Q: What is the target, and where does the antibody sit?

A: It is YqiB, an uncharacterized protein from Escherichia coli O157:H7. The modelled site covers an arginine-bearing helix and nearby loops. Every effect here comes from a model's assessment of a predicted structure, and none is confirmed by experiment.

Q: Here is the target: MKRYTPDFPEMMRLCEMNFSQLRRLLPRNDAPGETVSYQVANAQYRLTIVESTRYTTLVTIEQTAPAISYWSLPSMTVRLYHDAMVAEVCSSQQIFRFKARYDYPNKKLHQRDEKHQINQFLADWLRYCLAHGAMAIPVY

And the starting Fv: VH: QVQLVQSGAEVKKPGASVKVSCKASGYTFTRYALNWVRQAPGQGLEWMGEIYPHNGVPYYDEKFQGRVTMTRDTSISTAYMELSRLRSDDTAVYYCARAESFRYFYFAYWGQGTTVTVSS VL: DIQMTQSPSFLSASVGDRVTITCRASQSISTDLAWYQQKPEKAPKRLIYKASTLASGVPSRFSGSGSGTEFTLTISSLQPEDFATYYCQQYNRLQTTFGQGTKLEIK

Folding the sequences together gives this model.
Amino acid sequence: MKRYTPDFPEMMRLCEMNFSQLRRLLPRNDAPGETVSYQVANAQYRLTIVESTRYTTLVTIEQTAPAISYWSLPSMTVRLYHDAMVAEVCSSQQIFRFKARYDYPNKKLHQRDEKHQINQFLADWLRYCLAHGAMAIPVY
Amino acid sequence: QVQLVQSGAEVKKPGASVKVSCKASGYTFTRYALNWVRQAPGQGLEWMGEIYPHNGVPYYDEKFQGRVTMTRDTSISTAYMELSRLRSDDTAVYYCARAESFRYFYFAYWGQGTTVTVSS
Amino acid sequence: DIQMTQSPSFLSASVGDRVTITCRASQSISTDLAWYQQKPEKAPKRLIYKASTLASGVPSRFSGSGSGTEFTLTISSLQPEDFATYYCQQYNRLQTTFGQGTKLEIK
Repeated sequence: MKRYTPDFPEMMRLCEMNFSQLRRLLPRNDAPGETVSYQVANAQYRLTIVESTRYTTLVTIEQTAPAISYWSLPSMTVRLYHDAMVAEVCSSQQIFRFKARYDYPNKKLHQRDEKHQINQFLADWLRYCLAHGAMAIPVY
Repeated sequence: QVQLVQSGAEVKKPGASVKVSCKASGYTFTRYALNWVRQAPGQGLEWMGEIYPHNGVPYYDEKFQGRVTMTRDTSISTAYMELSRLRSDDTAVYYCARAESFRYFYFAYWGQGTTVTVSS
Repeated sequence: DIQMTQSPSFLSASVGDRVTITCRASQSISTDLAWYQQKPEKAPKRLIYKASTLASGVPSRFSGSGSGTEFTLTISSLQPEDFATYYCQQYNRLQTTFGQGTKLEIK
């Protein structure tokens, strides 16, 4: 039986890229509960600070309007590691959808491949937002 | 302790390119974005873009998109800004600037500035 | 873009005067505003960030206030070294913008 081998070096590059791009979109105030909303083309997204410590920031990303858009964003929880300068997706509704498409030799390899795929999805979404000039929505 | 030291003044003709350097010291170069801001004679400050030195990924102001290239060399802690197809209204002092922390975009530290003069 | 409008563009004052400079944003920027002082042929120097937080080493006669769309920089008792040009900057988003500046001259 051939072993399935995820591309772990590419995953690390994705996490470093995700850190550099996500920092550009975070709320400037990092107190828990702080939000920022963006209009990107015909869709709206909300980033919310769940927690922020000296070492990490935990943020949720969700699409708030409308359901029909160029990108259908799953709800994601992302942790930024300040010293390591990486960001990784901690949980996502999309993880369950990827699970059914692969035959993995063990759970650790299955989990790592799912992590790679969802972090790639985050990277694609960040690239989309920054390329299309994400506009912060005023708070009124 | 944090210092940003820029390359010297440049005189260029219209249509040429200029590359300004900014050498950083007194901090971990890769941890903070470097920004480029210019100031035309008698005018205010104009943000051009930023580069994140860890991965070298820039983000440019739309006004300069297609003409500006920001790069860095982490082995010598130096960032570069290159502006192509120069026009007379690109005559300005060009500054590099760094925020106080990795996520904030107000500028605590500034280079001394580099005067670029574009004339025929 | 978020436009930043300073007033006045030019201000003449005497040593000891109380001076107020205003900055208005075209849309809410919460408290994501900084103030800079620039003397001729020098790089800008940060005075205030987060609208009201005094930067280290800046004299206490400088203060900032405001949130949302309207902000002020106040110098409580003007000193000879305070004659300079002052800029506000919004950093509510990555595309940062500066006010056009307020030149403060000695009367």

How are residues named?

A: Numbering is sequential along each chain. Binder residues are marked heavy or light; all others are the target's. Each step is compared with the incumbent, the best design so far.

Q: The first step is heavy E50Q with heavy N55M. The glutamate forms salt bridges with R23 and R24, and the asparagine hydrogen-bonds to S20. What happens?

A: Computed binding drops sharply, so the start remains the incumbent. The antibody cannot be placed reliably, perhaps because the arginines lose their countercharge.

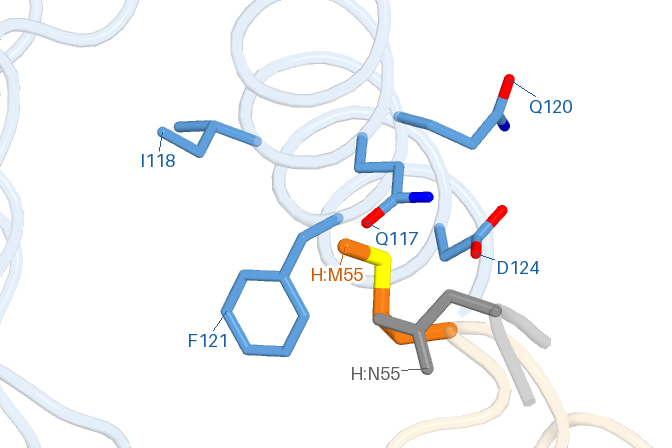
Heavy N55M, with the old binder overlaid on the new pose, shows the old side chain in gray, the new in orange and target Q117, F121 and D124 in blue. Here and below, any dashes link polar atoms that lie close in one sampled model; the discussion ignores those that don't recur across predictions.

Q: What about heavy H54N with heavy F102Y? The histidine rests against E16 and M85; the phenylalanine meets F19 and H82, its backbone bonding to R23.

A: Predicted affinity is lower. Tyrosine adds a hydrogen bond to H82, but asparagine only grazes E16, S20 and M85. The lost packing may outweigh the new bond.

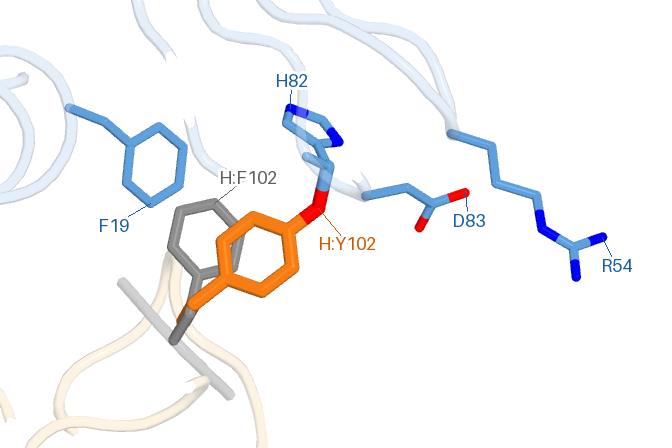
Heavy F102Y is shown with target F19, H82 and D83.

Q: And heavy H54W, light D32E and light N92I? The histidine covers E16 and M85, the aspartate contacts R28, and the asparagine skims R28 and A136.

A: Computed binding holds level, and the incumbent stays. All three replacements keep the same partners, so the extra bulk apparently adds little.

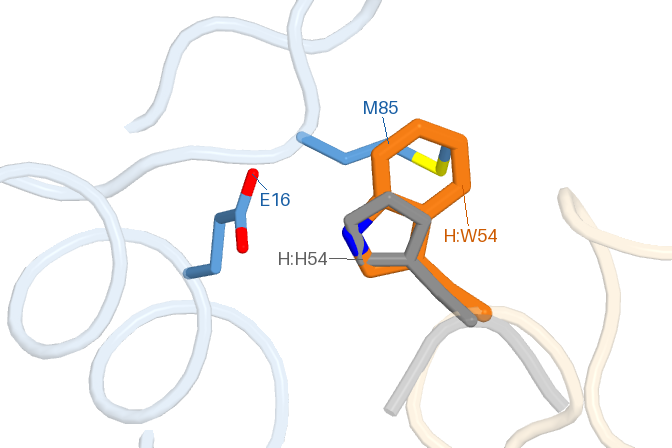
Heavy H54W is shown with target E16 and M85.

Q: Next, light D32E, beside R28, joins heavy V57Q. The valine touches M17, and its backbone bonds to R24.

A: This pair is expected to reduce affinity. Both positions keep their contacts, leaving no clear local cause, though heavy R31 loses its salt bridge to D83.

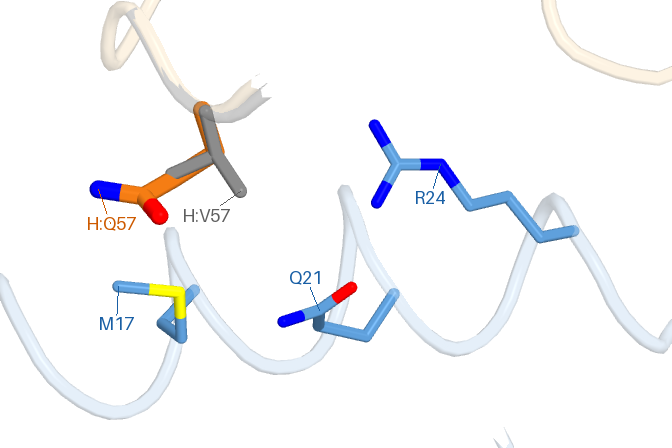
Heavy V57Q is shown with target M17, Q21 and R24.

Q: How about heavy F105Y with light L94R? The ring lies against R23 and R28, the leucine against R24.

A: Predicted affinity is far lower, and no dependable pose emerges. Adding positive charge beside R24 is a plausible cause.

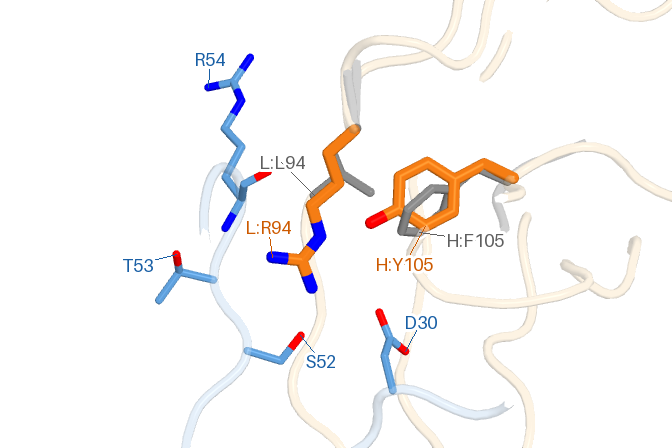
Light L94R and heavy F105Y are shown with target D30, S52 and R54, the old binder overlaid on the new pose.

Q: Now take heavy H54L, V57D and F102Y. The old side chains meet E16 and M85, M17, and F19 and H82, respectively.

A: Computed binding goes up, making this the incumbent. Leucine keeps the packing, aspartate adds a salt bridge to R24 and a hydrogen bond to S20, and tyrosine bonds to H82. Adding polar bonds without sacrificing packing probably helps, though no single swap can be credited.

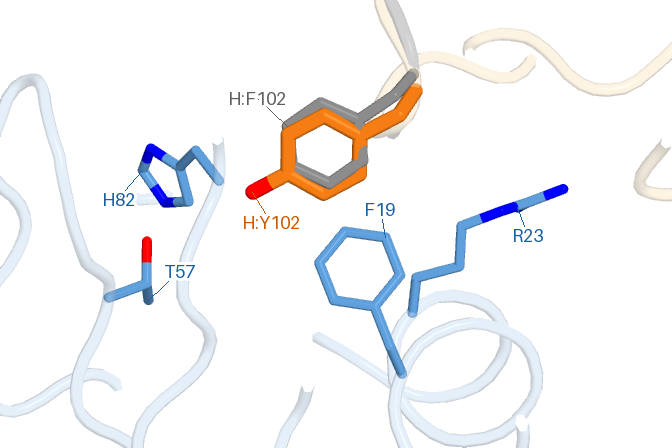
Heavy F102Y is shown with target F19, R23 and H82.

Q: What of heavy P58E with light L94Q? The proline brushes R24, and the leucine presses against it.

A: Predicted affinity falls steeply, and the pose becomes uncertain. Losing the leucine is again suspect, but the proline may also shape its loop.

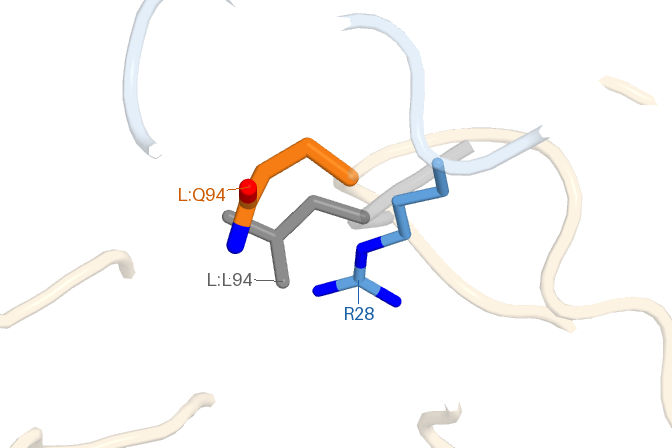
Light L94Q is shown with target R28, the old binder overlaid on the new pose.

Q: And heavy D57V, heavy R103Y and light R93S? The aspartate engages M17, S20 and R24; the heavy arginine, L26, P27 and D30; the light arginine, A136.

A: Computed binding is about unchanged, so none is kept. Salt bridges to R24 and D30 vanish, while tyrosine spreads over L26, R28, N29 and D30, possibly compensating.

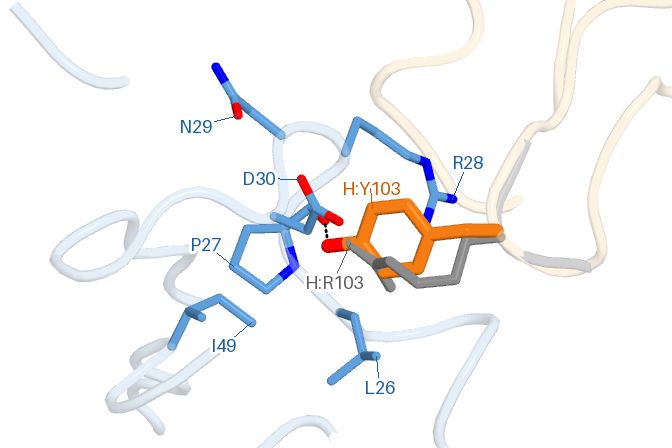
Heavy R103Y is shown with target L26 through D30.

Q: Heavy L54R and F105Q replace the leucine on E16 and M85 and the ring on R23 and R28. The result?

A: Computed binding goes down. Arginine contacts M85 without pairing with E16, and glutamine scarcely reaches R28. Both changes likely cost packing.

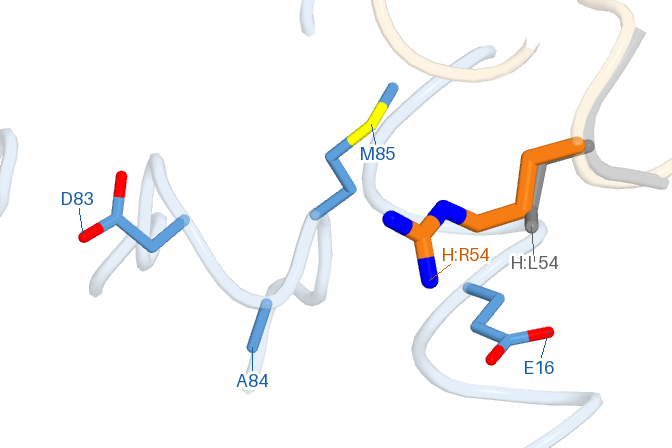
Heavy L54R is shown with target E16, D83 and M85.

Q: What about heavy Y52F with light D32N? The tyrosine sits among F19, S20, R23 and M85, and the aspartate meets R28.

A: The pair is expected to enhance affinity and enters the incumbent. The contacts are unchanged and do not explain the gain, though the hydroxyl seems dispensable.

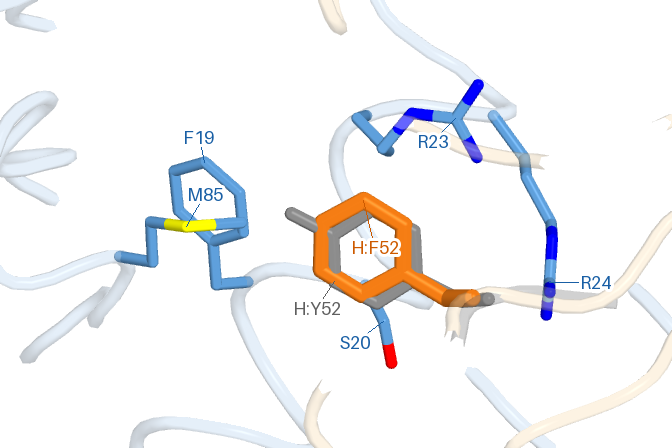
Heavy Y52F is shown with target F19, S20, R23 and M85.

Q: Heavy L34M and Y106D alter residues with no stable target contact. Does that matter?

A: Predicted affinity is similar, and the incumbent stands. Neither replacement settles against the target, which may be why.

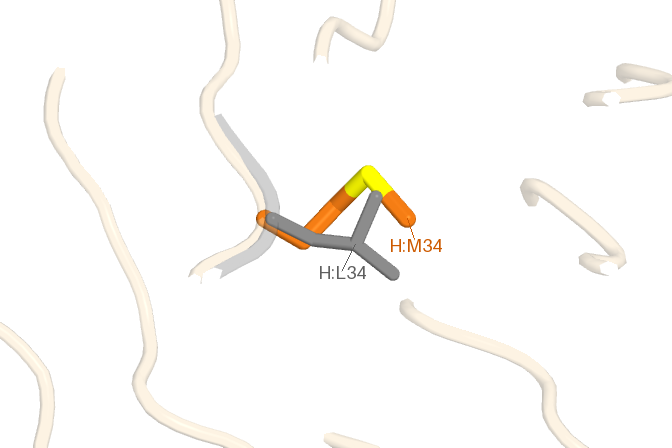
Heavy L34M is shown with no target residue near enough to draw.

Q: And heavy D57N with heavy F105W? The aspartate bonds to S20 and R24, and the ring touches R23 and R28.

A: Computed binding hardly moves, so neither is adopted. Asparagine trades the R24 salt bridge for a hydrogen bond and loses S20, while tryptophan extends to R24, perhaps balancing that.

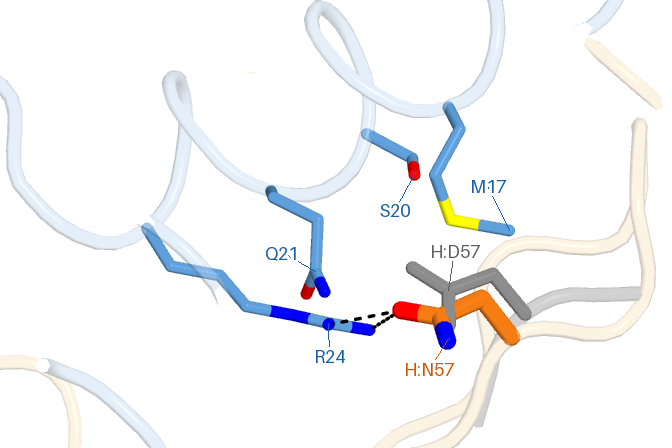
Heavy D57N is shown with target M17, S20 and R24.

Q: Next are heavy R31K and F105Y. The arginine engages H82, D83 and M85; the phenylalanine, R23 and R28.

A: Predicted affinity stays level, as does the choice of incumbent. Lysine loses bonds to the target backbone but keeps the D83 salt bridge and M85 contact, and tyrosine hydrogen-bonds to R23. Both look like adequate substitutes.

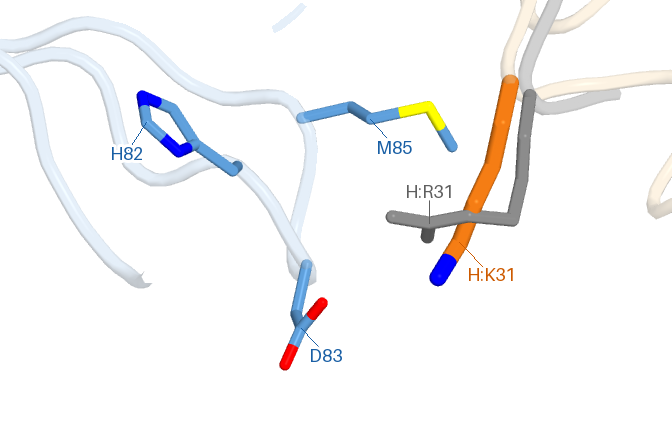
Heavy R31K is shown with target H82, D83 and M85.

Q: What of heavy D57V and Y102T? The aspartate bonds to S20 and R24, and the tyrosine meets F19, R23 and H82.

A: No real change in affinity is expected, and neither is kept. Both replacements lose side-chain bonds but retain backbone bonds and packing with M17 or F19, which may suffice.

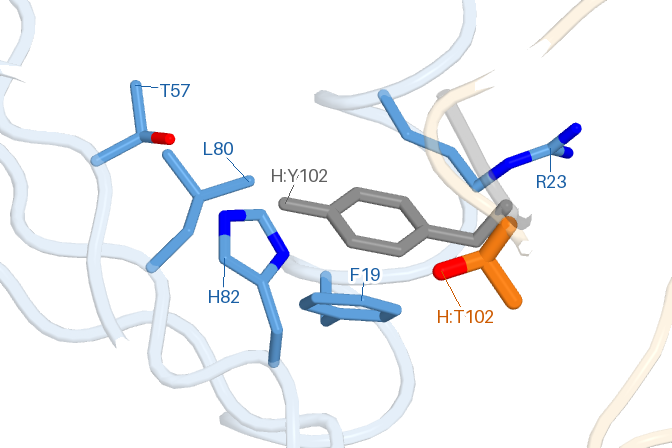
Heavy Y102T is shown with target F19, R23 and H82.

Q: How do heavy D57E, heavy F105Y and light Y91D fare? The aspartate holds S20 and R24, the phenylalanine touches R23, and both rings contact R28.

A: Predicted affinity is lower, despite a new salt bridge from light D91 to R28. Glutamate keeps only M17, and heavy Y102 loses H82, suggesting the longer acid may disturb the fit.

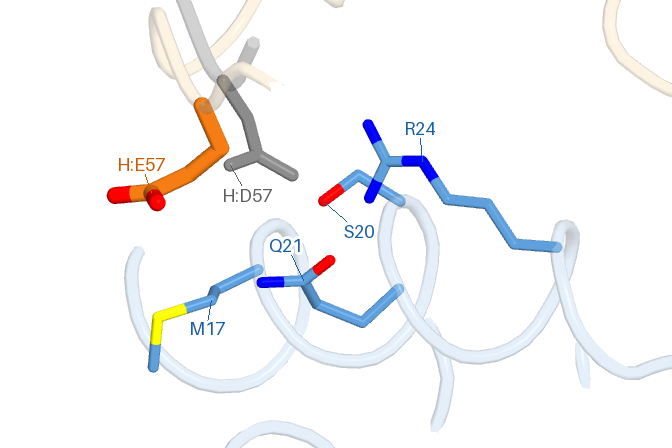
Heavy D57E is shown with target M17, S20 and R24.

Q: And heavy E50D, N55F and Y102E? The glutamate pairs with R23 and R24, the asparagine bonds to S20, and the tyrosine meets F19, R23 and H82.

A: Computed binding is comparable, leaving the incumbent in place. Heavy D50 still pairs with R24, phenylalanine finds M17, and heavy E102 bonds to H82. Retaining negative charge near the arginines may make this tolerable.

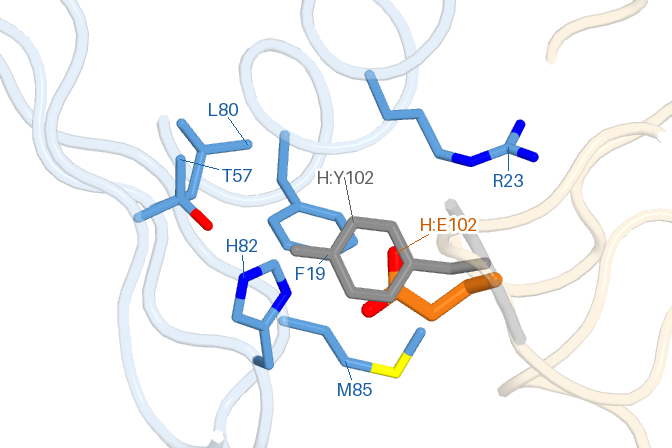
Heavy Y102E is shown with target F19, R23 and H82.

Q: Consider heavy E50Q, heavy P58Y and light N32R. The glutamate bridges R23 and R24, the proline skims R24, and the asparagine touches R28.

A: These are expected to reduce affinity greatly, and the placement is unreliable. Removing an acid while adding an arginine probably clashes with this positive surface, though losing the proline could contribute.

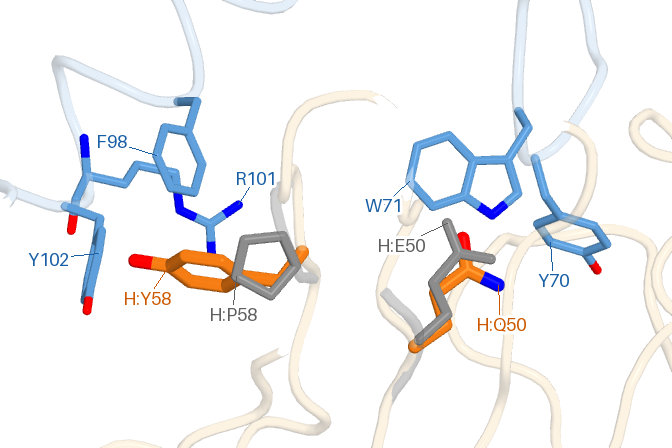
Heavy P58Y and E50Q are shown with target Y70, W71 and F98, the old binder overlaid on the new pose.

Q: What about heavy Y106D with light R93G? The tyrosine has no lasting contact, and the arginine only brushes R28, M135 and A136.

A: Predicted affinity is slightly higher, so both join the incumbent. The glycine backbone bonds to R28, and light Q27 reaches A136 and P138. Since heavy Y106D was part of a neutral step, glycine is the likelier contributor, perhaps by letting its loop settle closer.

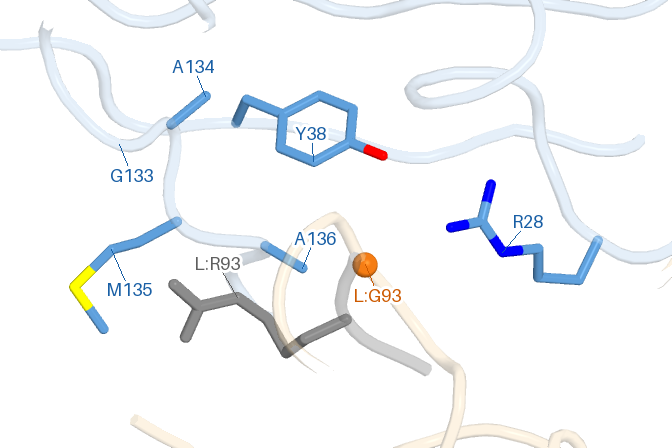
Light R93G is shown with target R28, M135 and A136.

Q: And heavy D57N with light Q95P? The aspartate bonds to S20 and R24, and the glutamine grazes G133 and A134.

A: Computed binding stays about the same, and neither is kept. Asparagine hydrogen-bonds to R24, apparently an adequate exchange, while proline gives up only marginal contacts.

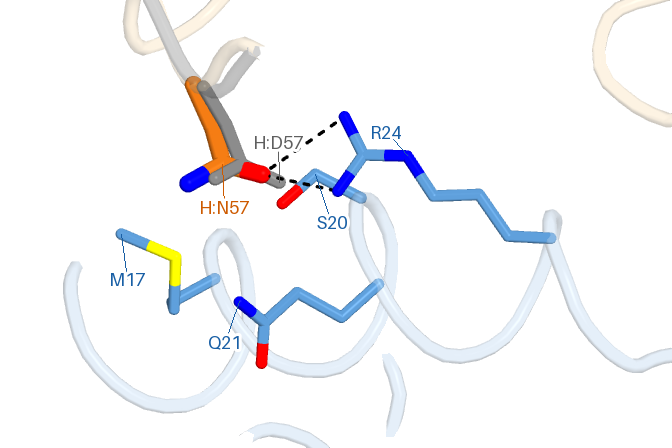
Heavy D57N is shown with target M17, S20 and R24.

Q: Which design is best overall?

A: It carries heavy Y52F, H54L, V57D, F102Y and Y106D, plus light D32N and R93G. Its predicted affinity is far higher than the start's, and its interface is modelled with confidence. The sequence is: VH: QVQLVQSGAEVKKPGASVKVSCKASGYTFTRYALNWVRQAPGQGLEWMGEIFPLNGDPYYDEKFQGRVTMTRDTSISTAYMELSRLRSDDTAVYYCARAESYRYFDFAYWGQGTTVTVSS VL: DIQMTQSPSFLSASVGDRVTITCRASQSISTNLAWYQQKPEKAPKRLIYKASTLASGVPSRFSGSGSGTEFTLTISSLQPEDFATYYCQQYNGLQTTFGQGTKLEIK

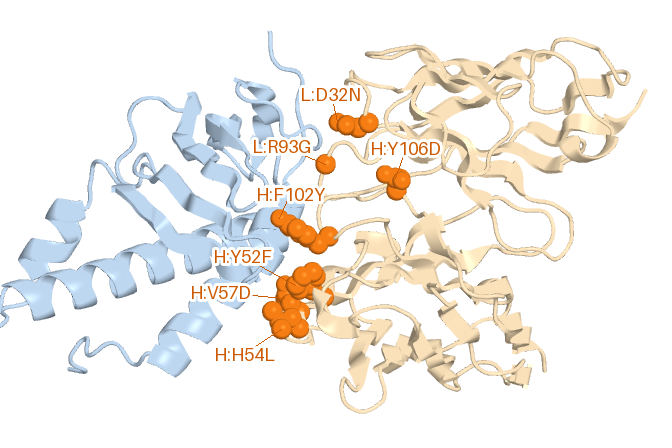
The final complex shows the target in pale blue, the binder in pale orange and side chains changed from the start as orange spheres.

Q: So what does this target want from a binder?

A: The predictions favor surrounding R23, R24 and R28 with acidic and nonpolar side chains: an acid at heavy 50, leucine at light 94 and an aromatic ring at heavy 105. Around F19 and M85, they favor phenylalanine at heavy 52 and a residue that packs well, such as leucine, at heavy 54. A positive residue at heavy 31 suits D83, while asparagine at light 32 and glycine at light 93 suit R28. Aspartate at heavy 57 and tyrosine at heavy 102 fit well but appear replaceable.

Because swaps come in groups, the warnings are inferences too. The predictions argue against asparagine or arginine at heavy 54 and the longer glutamine or glutamate at heavy 57. Above all, they disfavor neutralizing heavy E50, replacing heavy P58, or making light L94 polar or charged.